Interviewer: The target is the type II secretion system protein GspF domain-containing protein from Gammaproteobacteria, possibly just one domain of it.
Target sequence: MPAYHFKALDDQGSVQKGLLEGDSARQVRQQLRDKQWTPVEVSAVNDRQSQNKSRYKKPSAYELALLTRQLSVLLAAGIPLEETLAAVAKQSPKTHIKSLMLAVRSHVLEGLSLARALQQAASFPPLYIATIAAGEKSGHLDLILNQLADYTENRFALQKKNPRGDGLSDCTDGYGNWRDHGADEFCGAQNCQSL
Starting minibinder design: MSKKENIKEFIDFLDYFRKNALKEVDQRAESDDGLSKEEVKEMKEKITSATDALKKDIKKRKDSDDEDISELFQEFFDKMFKIFQ

A model of the two together, with the target as the first chain:
């Protein structure tokens, strides 16, 4: 019989956590209600990963940059949002990103905004959600996604090259093919353009 | 993620957005003979002022007051799009 992690309010209003066995999460919630406890969260035991909210795994910085660019390009081309989400899912090589995008698409088809669909599906950064929500409300989602794609790509590139302390790196021959071609601060004319 | 780290991320994005917006003004000034130097200066001042105001509002955010940051961003983006129209 499967085991489930639970979080519930007892009859005194105190939070209780533990394990219960049941055939399903629904049965476990019913067991808690039979104790007059209020179920807050019930999740399957699976290497304790179920202590997370019952949502998809959060994208990495690389994954976020990639999916954001894909969304931006397809929406700018005039492809409807639900079709865009399906296409991004189909192109994704990683199963958790594919499942995440299909879940987001399902929420959008149910009538949720993109920002709400993303928020329901995973723990996206608060900036990401707020910016997309603002883009939807202003009617400029395509432009906002383009800016967000540029930002997430820039942020990922900075994390990748974080130990850029210089001194010796410019002296390394053959190294820094990108540096030798005038893109030394992560910045070609496209990304690091002067303010 | 802590509240302080979230605020830093919002500030970093706004700094990045401002840099790109200021560059866009410069690019338009170079390609559009109808943009005067006074118009360029006014656009840059509006961009910087709106960005600084939003950064200040985000930094002053109170834990007991749940102003929706997306509403603040919506107002900011509406201002930005009007500047470039």
């Amino acid at each position: 019989m499967p085991a489930y992690h639970f979080k519930a309010l007892d009859d005194q209003g105190s939070v209780q956590k533990g394990l219960l066995e049941g055939d399903s999460a629904r049965q476990v919630r019913q067991q808690l209600r039979d104790k007059q406890w209020t179920p807050v969260e019930v999740s399957a035991v699976n290497d304790r990963q179920s202590q997370n909210k019952s949502r998809y795994k959060k994208p990495s910085a690389y994954e976020l940059a990639l999916l954001t660019r894909q969304l931006s390009v397809l929406l700018a081309a005039g492809i409807p949002l639900e079709e865009t989400l399906a296409a991004v899912a189909k192109q994704s090589p990683k199963t958790h990103i594919k499942s995440l995008m299909l879940a987001v698409r399902s929420h959008v088809l149910e009538g949720l905004s993109l920002a709400r669909a993303l928020q329901q599906a995973a723990s996206f950064p608060p900036l990401y959600i707020a910016t997309i929500a603002a883009g939807e409300k202003s009617g400029h989602l395509d432009l906002i996604l383009n800016q967000l794609a540029d930002y997430t790509e820039n942020r990922f590139a900075l994390q990748k090259k974080n130990p850029r302390g210089d001194g010796l790196s410019d002296c390394t021959d053959g190294y820094g093919n990108w540096r030798d071609h005038g893109a030394d601060e992560f910045c070609g004319a496209q990304n690091c353009q002067s303010l | 993620m802590s509240k302080k780290e979230n605020i830093k991320e919002f500030i970093d994005f706004l700094d990045y957005f401002r840099k790109n917006a200021l560059k866009e003004v410069d690019q338009r000034a170079e390609s559009d003979d109808g943009l005067s130097k006074e118009e360029v200066k006014e656009m840059k001042e509006k961009i910087t002022s709106a960005t600084d105001a939003l950064k200040k509002d985000i930094k002053k955010r109170k834990d007991s007051d749940d102003e929706d940051i997306s509403e603040l961003f919506q107002e900011f983006f509406d201002k930005m799009f009007k500047i470039f129209q």
Every structure and binding effect discussed here is a computed estimate, not a measurement, and would need experiments to confirm it.
The first mutant combines E9→K, F10→K and F13→S, all in the binder's helix 1. What do the old residues do?

Designer: E9 touches the target's L127 and R155 and forms a salt bridge with R155. F10 sits against P126, L127 and A130, and F13 against L127, T131 and Y151. With all three replaced, predicted binding is much weaker, and the model gives no reliable placement for the new side chains. A likely reason is that two lysines and a serine are poor substitutes for an acid facing an arginine and two aromatic rings on a greasy surface. The starting design stays the running best.

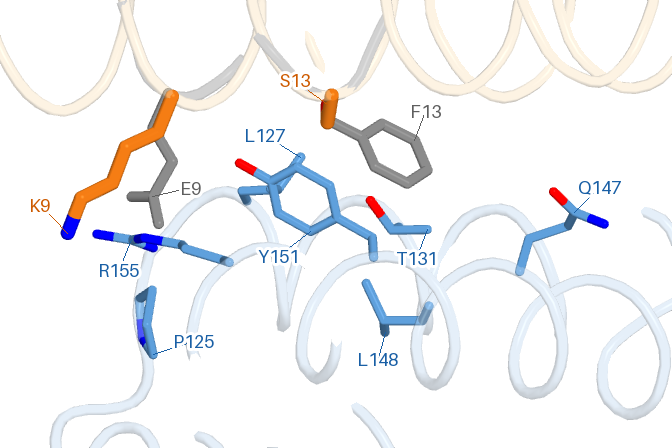
Mutations E9→K and F13→S near the target's L127, Y151 and R155, laid onto the earlier design's pose, with the old side chains gray, the new ones orange and the target's residues blue. These views use one predicted model apiece and draw its polar contacts as dashes; the text follows the consensus of the predictions, so the two can differ.

Interviewer: Next, F10→H in helix 1 with Q74→I in helix 3. What is at stake?

Designer: F10 covers the target's P126, L127 and A130, while Q74 lies against A134 and K137. The modelled interaction gets much weaker, again without a dependable pose, so the running best doesn't change. Histidine is more polar than phenylalanine, which probably suits the P126–L127–A130 patch less well. Since the mutations come together, the result doesn't say what Q74→I does alone.

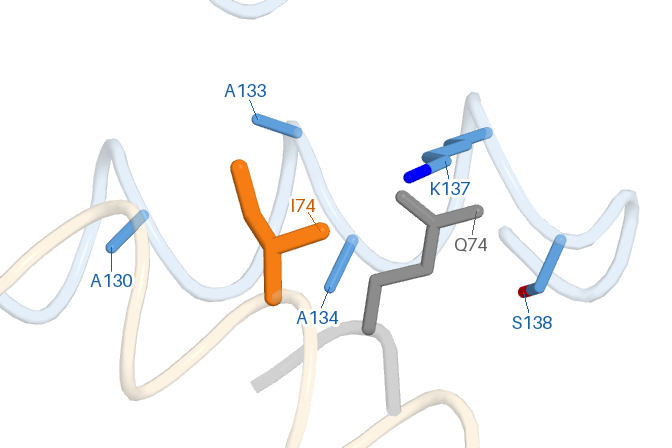
Mutation Q74→I beside the target's A130, A133, A134, K137 and S138.

Interviewer: The third mutant keeps F10→H but pairs it with E9→D.

Designer: So the same greasy contact at F10 is in play, along with E9's salt bridge to the target's R155. Predicted binding is greatly reduced, and the running best stands. No trustworthy contacts can be read for D9 or H10. Aspartate keeps the negative charge but is shorter, so it may reach R155 less well; the histidine could equally be to blame.

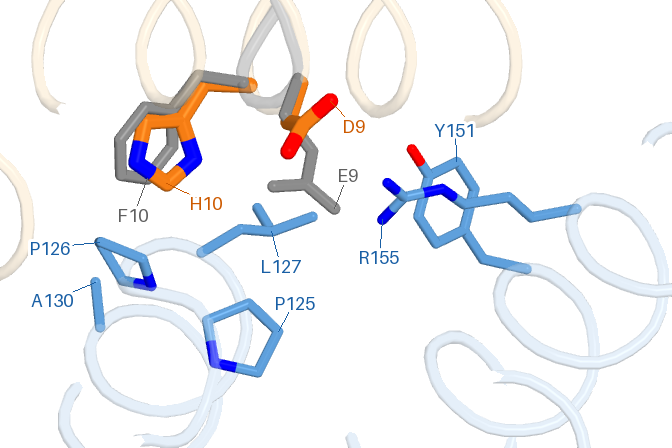
Mutations E9→D and F10→H near the target's P126, L127, A130 and R155, laid onto the earlier design's pose.

Interviewer: What about D12→E and F13→L in helix 1, plus F77→I in helix 3?

Designer: D12 only grazes the target's Y151. F13 touches L127, T131 and Y151, and F77 rests on T131, A134 and I144. Predicted binding is far weaker, and the interface can't be placed with confidence. The mutant is set aside. Leucine and isoleucine are still greasy, so lost hydrophobicity is a poor explanation. The loss of two aromatic rings may matter, though the mutant doesn't separate them.

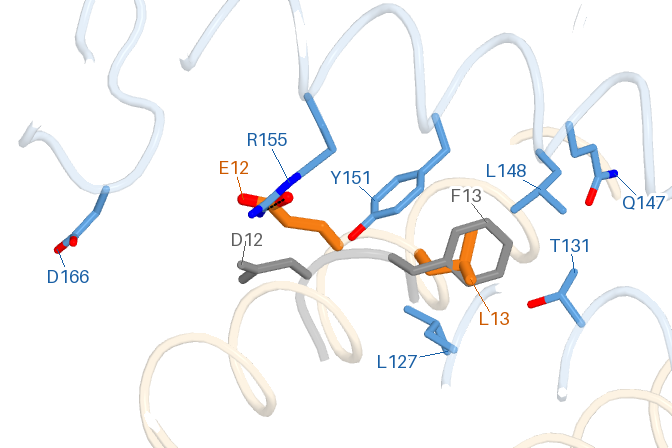
Mutations D12→E and F13→L around the target's L127, T131 and Y151.

Interviewer: Then a larger aromatic: F10→W, together with K23→R, both in helix 1.

Designer: F10 has its usual neighbors, the target's P126, L127 and A130; K23 has no steady contact with the target. The modelled interaction becomes much weaker, with no reliable pose, and the running best is kept. Tryptophan is both greasy and aromatic, so its extra bulk is the likelier problem, though K23→R is there too.

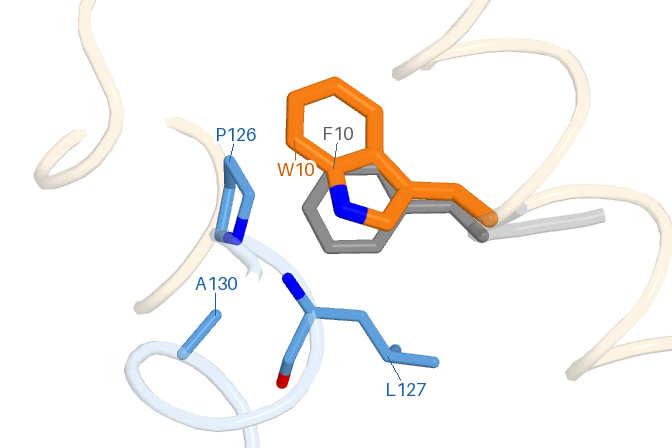
Mutation F10→W facing the target's P126, L127 and A130.

Interviewer: Now three mutations along helix 1: F13→Y, Y16→W and F17→V.

Designer: F13 meets the target's L127, T131 and Y151; Y16 meets D150, Y151 and N154; F17 touches Q147. Predicted binding is weaker, but not drastically so, and the running best remains. Y13 keeps all of F13's contacts, W16 loses N154, and V17 has no steady contact. The binder also shifts, and F10 loses its touch on A130. Valine's smaller side chain plausibly explains the gap at Q147, but the overall loss belongs to the trio.

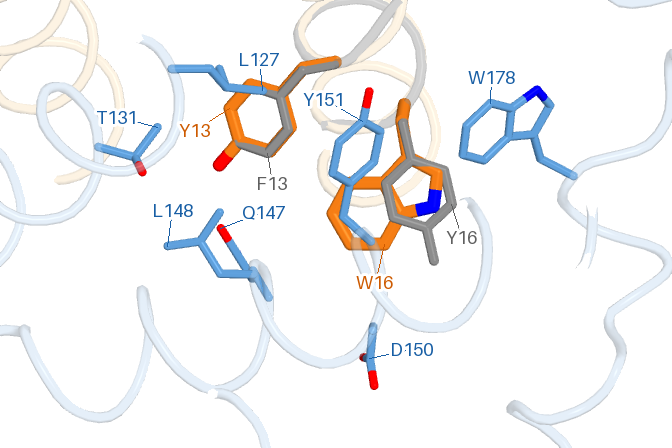
Mutations F13→Y and Y16→W near the target's L127, T131, D150 and Y151, with the old binder laid onto the new pose.

Interviewer: K19→E in helix 1 and D68→F in helix 3 swap charges at the edges. What do those residues touch?

Designer: K19 has no steady target contact, and D68 just brushes K137. Predicted binding is reduced, so neither mutation is carried forward. E19 and F68 make no steady contacts, although F81 gains one with the target's S138. Removing a negative charge near K137 may contribute, but the contacts don't really account for the result.

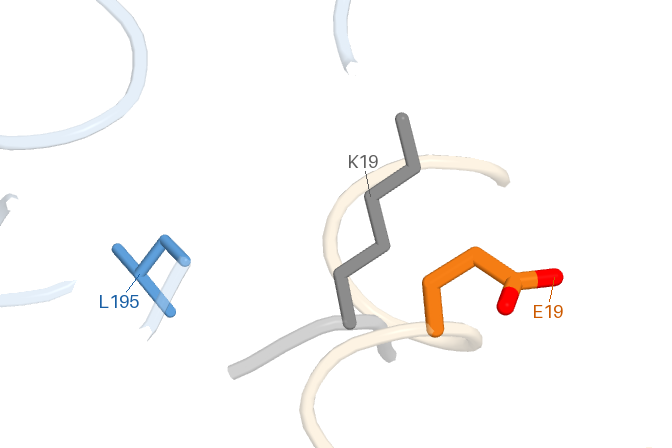
Mutation K19→E with the target's L195 nearby.

Interviewer: Back to the first helix: E9→D, F10→V and F13→L.

Designer: That changes the salt bridge to the target's R155 and both aromatic contacts around L127. The modelled interaction is far weaker, there is no dependable pose, and the running best holds. Valine and leucine are greasy but smaller than phenylalanine and lack its ring, so they may cover this surface poorly. How much each mutation costs is unknown.

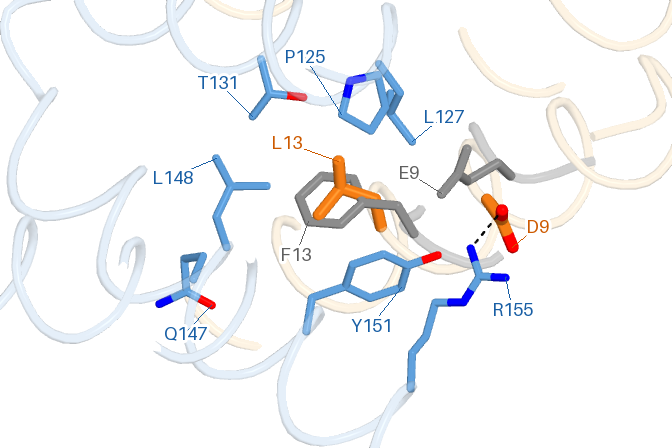
Mutations E9→D and F13→L near the target's L127, T131, Y151 and R155.

Interviewer: Next come N6→V in helix 1, T48→S in helix 2 and Q74→I in helix 3.

Designer: N6 touches the target's P126, T48 has no steady contact, and Q74 lies along A134 and K137. Predicted binding is essentially unchanged, so the running best keeps its place. V6 still meets P126, and I74 adds A133 to the two old contacts, while F81 gains S138. Isoleucine's greasy side chain seems compatible with the alanines here, even if the added contacts bring no overall gain.

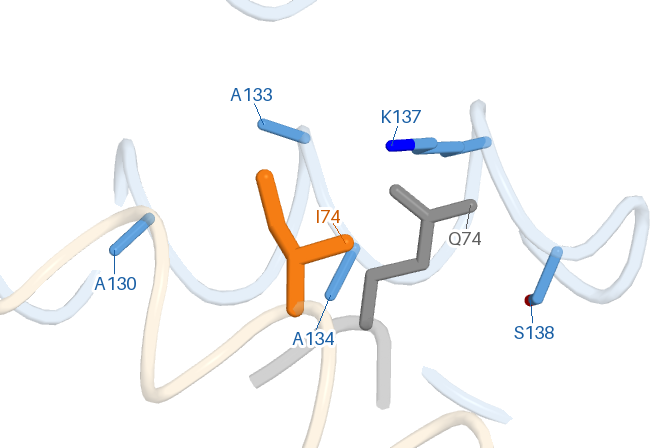
Mutation Q74→I against the target's A133, A134 and K137.

Interviewer: What about E9→V, F13→M and Q74→M together?

Designer: The originals supply the salt bridge to the target's R155, the contacts with L127, T131 and Y151, and those with A134 and K137. Predicted binding is much weaker, and the mutant is dropped. The binder now sits differently: V9 touches H140 and L143, M13 touches S138 and I144, and M74 meets D150, Y151 and N154. Valine can't replace E9's charge opposite R155, which may help explain why the original placement is lost.

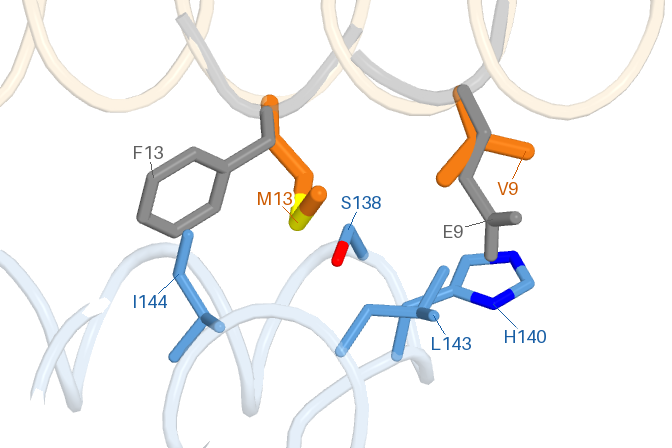
Mutations E9→V and F13→M near the target's S138, H140, L143 and I144, with the old binder laid onto the new pose.

Interviewer: And F10→A with F13→H?

Designer: Both aromatic residues change, one facing the target's P126, L127 and A130, the other L127, T131 and Y151. Predicted binding falls sharply, no clear pose emerges, and the running best is retained. Alanine is probably too small to fill F10's place, and histidine is more polar than F13, but the two effects can't be separated.

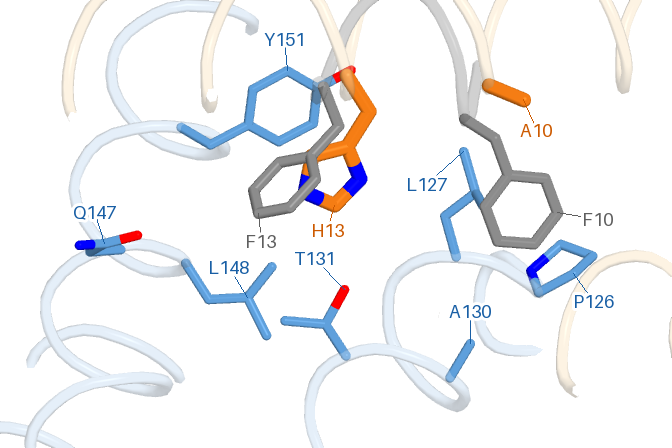
Mutations F10→A and F13→H around the target's P126, L127, A130, T131 and Y151.

Interviewer: N20→Q in helix 1 is paired with F77→M in helix 3. What do they start from?

Designer: N20 lightly touches the target's Q147 and L195; F77 sits on T131, A134 and I144. The modelled interaction gets much weaker, with no reliable arrangement, so the running best stays. Methionine is greasy but not aromatic, so losing F77's ring is a plausible cause, with N20→Q a possible contributor.

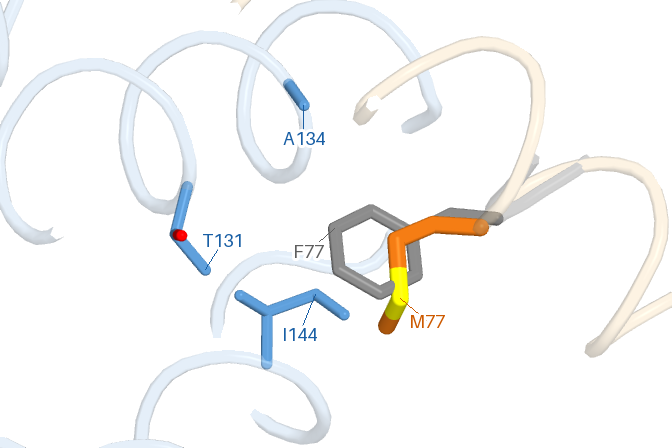
Mutation F77→M near the target's T131, A134 and I144, laid onto the earlier design's pose.

Interviewer: The next mutant has E24→A in helix 1, with S70→E and F73→M in helix 3.

Designer: E24 has no steady target contact, S70 touches A130, and F73 touches L127. Predicted binding is improved, and this mutant becomes the running best, so all three mutations are carried forward. E70 forms a salt bridge with the target's R116 and touches A130 and A133, while M73 makes only faint contact with T131 and A134. The new pairing of opposite charges is a sensible explanation, though the three mutations aren't tested separately.

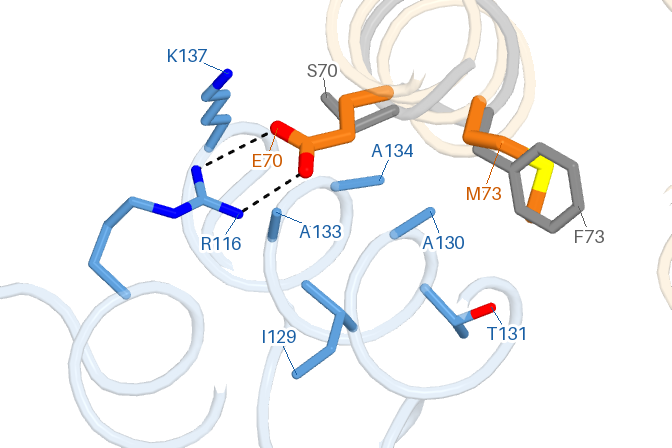
Mutations S70→E and F73→M near the target's R116, A130, A133 and A134.

Interviewer: On that new background, Q74→M and F81→N, both in helix 3?

Designer: Q74 touches the target's A134 and K137, and F81 touches H140 and I144. Predicted binding is weaker, so the running best is unchanged. M74 keeps both contacts and adds S138, but N81 retains only H140. Asparagine is small and polar, a likely poor match for I144, although M74 can't be cleared of blame.

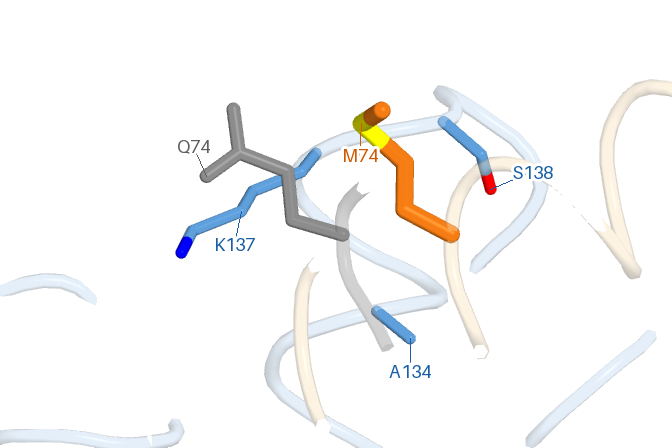
Mutation Q74→M beside the target's A134, K137 and S138.

Interviewer: Now N20→R in helix 1 and E70→P in helix 3.

Designer: In the running best, N20 has a hydrogen bond to the target's Q147, and E70 has its salt bridge with R116 plus contacts with A130 and A133. Predicted binding is reduced, and the mutant isn't kept. R20 keeps the hydrogen bond and gains a salt bridge with D150, while P70 keeps only the alanine contacts. The binder shifts, and Y16 loses D150. Proline has no charge to offer R116, which may outweigh the new bridge.

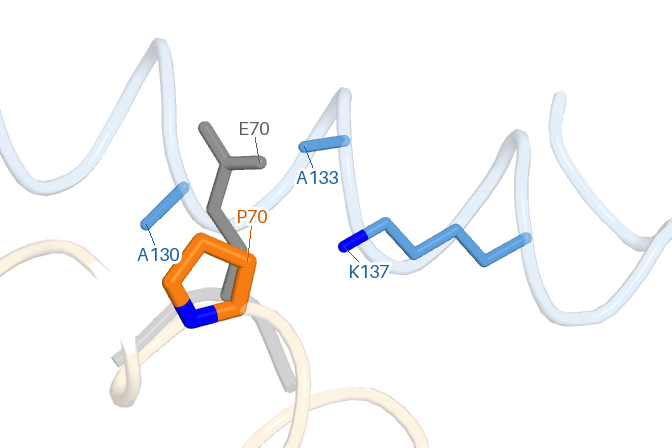
Mutation E70→P near the target's A130, A133 and K137, with the old binder laid onto the new pose.

Interviewer: And Y16→F in helix 1 with Q74→I in helix 3?

Designer: Y16 lies against the target's D150, Y151 and N154, and Q74 against A134 and K137. Predicted binding is stronger, and this mutant becomes the running best with both mutations carried forward. F16 and I74 keep the same contacts as their predecessors. The pose shifts slightly in its contacts elsewhere: D66 now reaches P126, and F81 reaches S138. Two less polar side chains may suit these surfaces better, but the contacts don't show which mutation matters more.

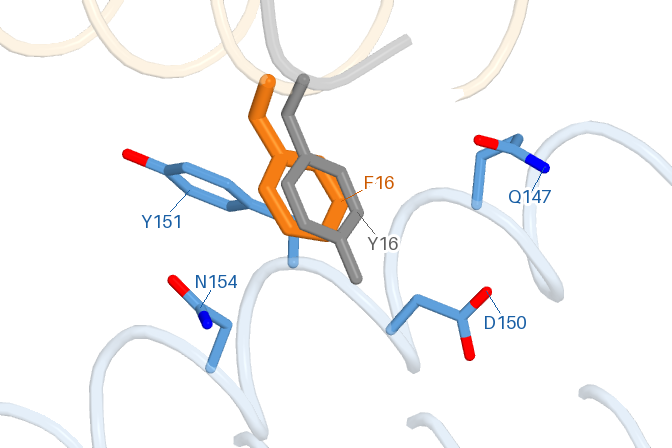
Mutation Y16→F near the target's Q147, D150, Y151 and N154.

Interviewer: Which design finishes as the best overall?

Designer: That one. It carries Y16→F, E24→A, S70→E, F73→M and Q74→I, and its predicted binding is far stronger than the starting design's.
Final design: MSKKENIKEFIDFLDFFRKNALKAVDQRAESDDGLSKEEVKEMKEKITSATDALKKDIKKRKDSDDEDIEELMIEFFDKMFKIFQ

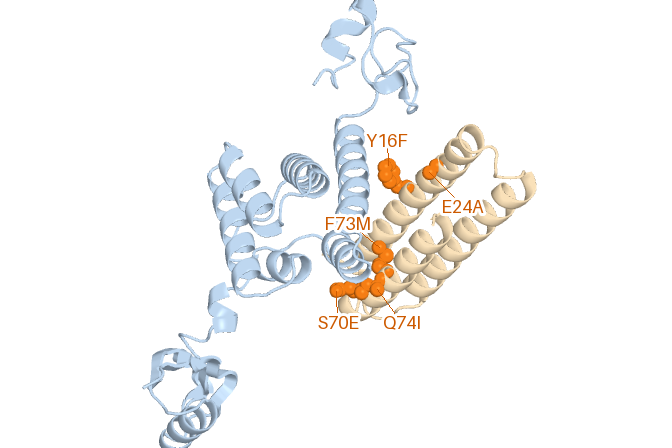
The whole final complex, with the target pale blue, the binder pale orange and the side chains that differ from the start shown as orange spheres.

Interviewer: So what does this target want from a binder?

Designer: The predictions favor a greasy, aromatic core with charges placed at its edges. In helix 1, they favor phenylalanine at position 10, against the target's P126, L127 and A130, and at 13, against L127, T131 and Y151. Every mutant that changes either one is predicted to be weaker, whether the replacement is polar, smaller or, at F10, bulkier, though always alongside other mutations. F77 in helix 3 looks similar: isoleucine and methionine both appear in much weaker mutants.

Position 16 accepts phenylalanine beside D150, Y151 and N154, and position 74 accepts isoleucine beside A134 and K137. Position 81 is best left as phenylalanine, near H140 and I144.

For charge, keep glutamate at 9 to face R155 and at 70 to face R116. Avoid lysine at 9, and avoid proline at 70, which gives up the salt bridge. These mutations were mostly modelled in groups, so they are leads to test one at a time, not settled rules.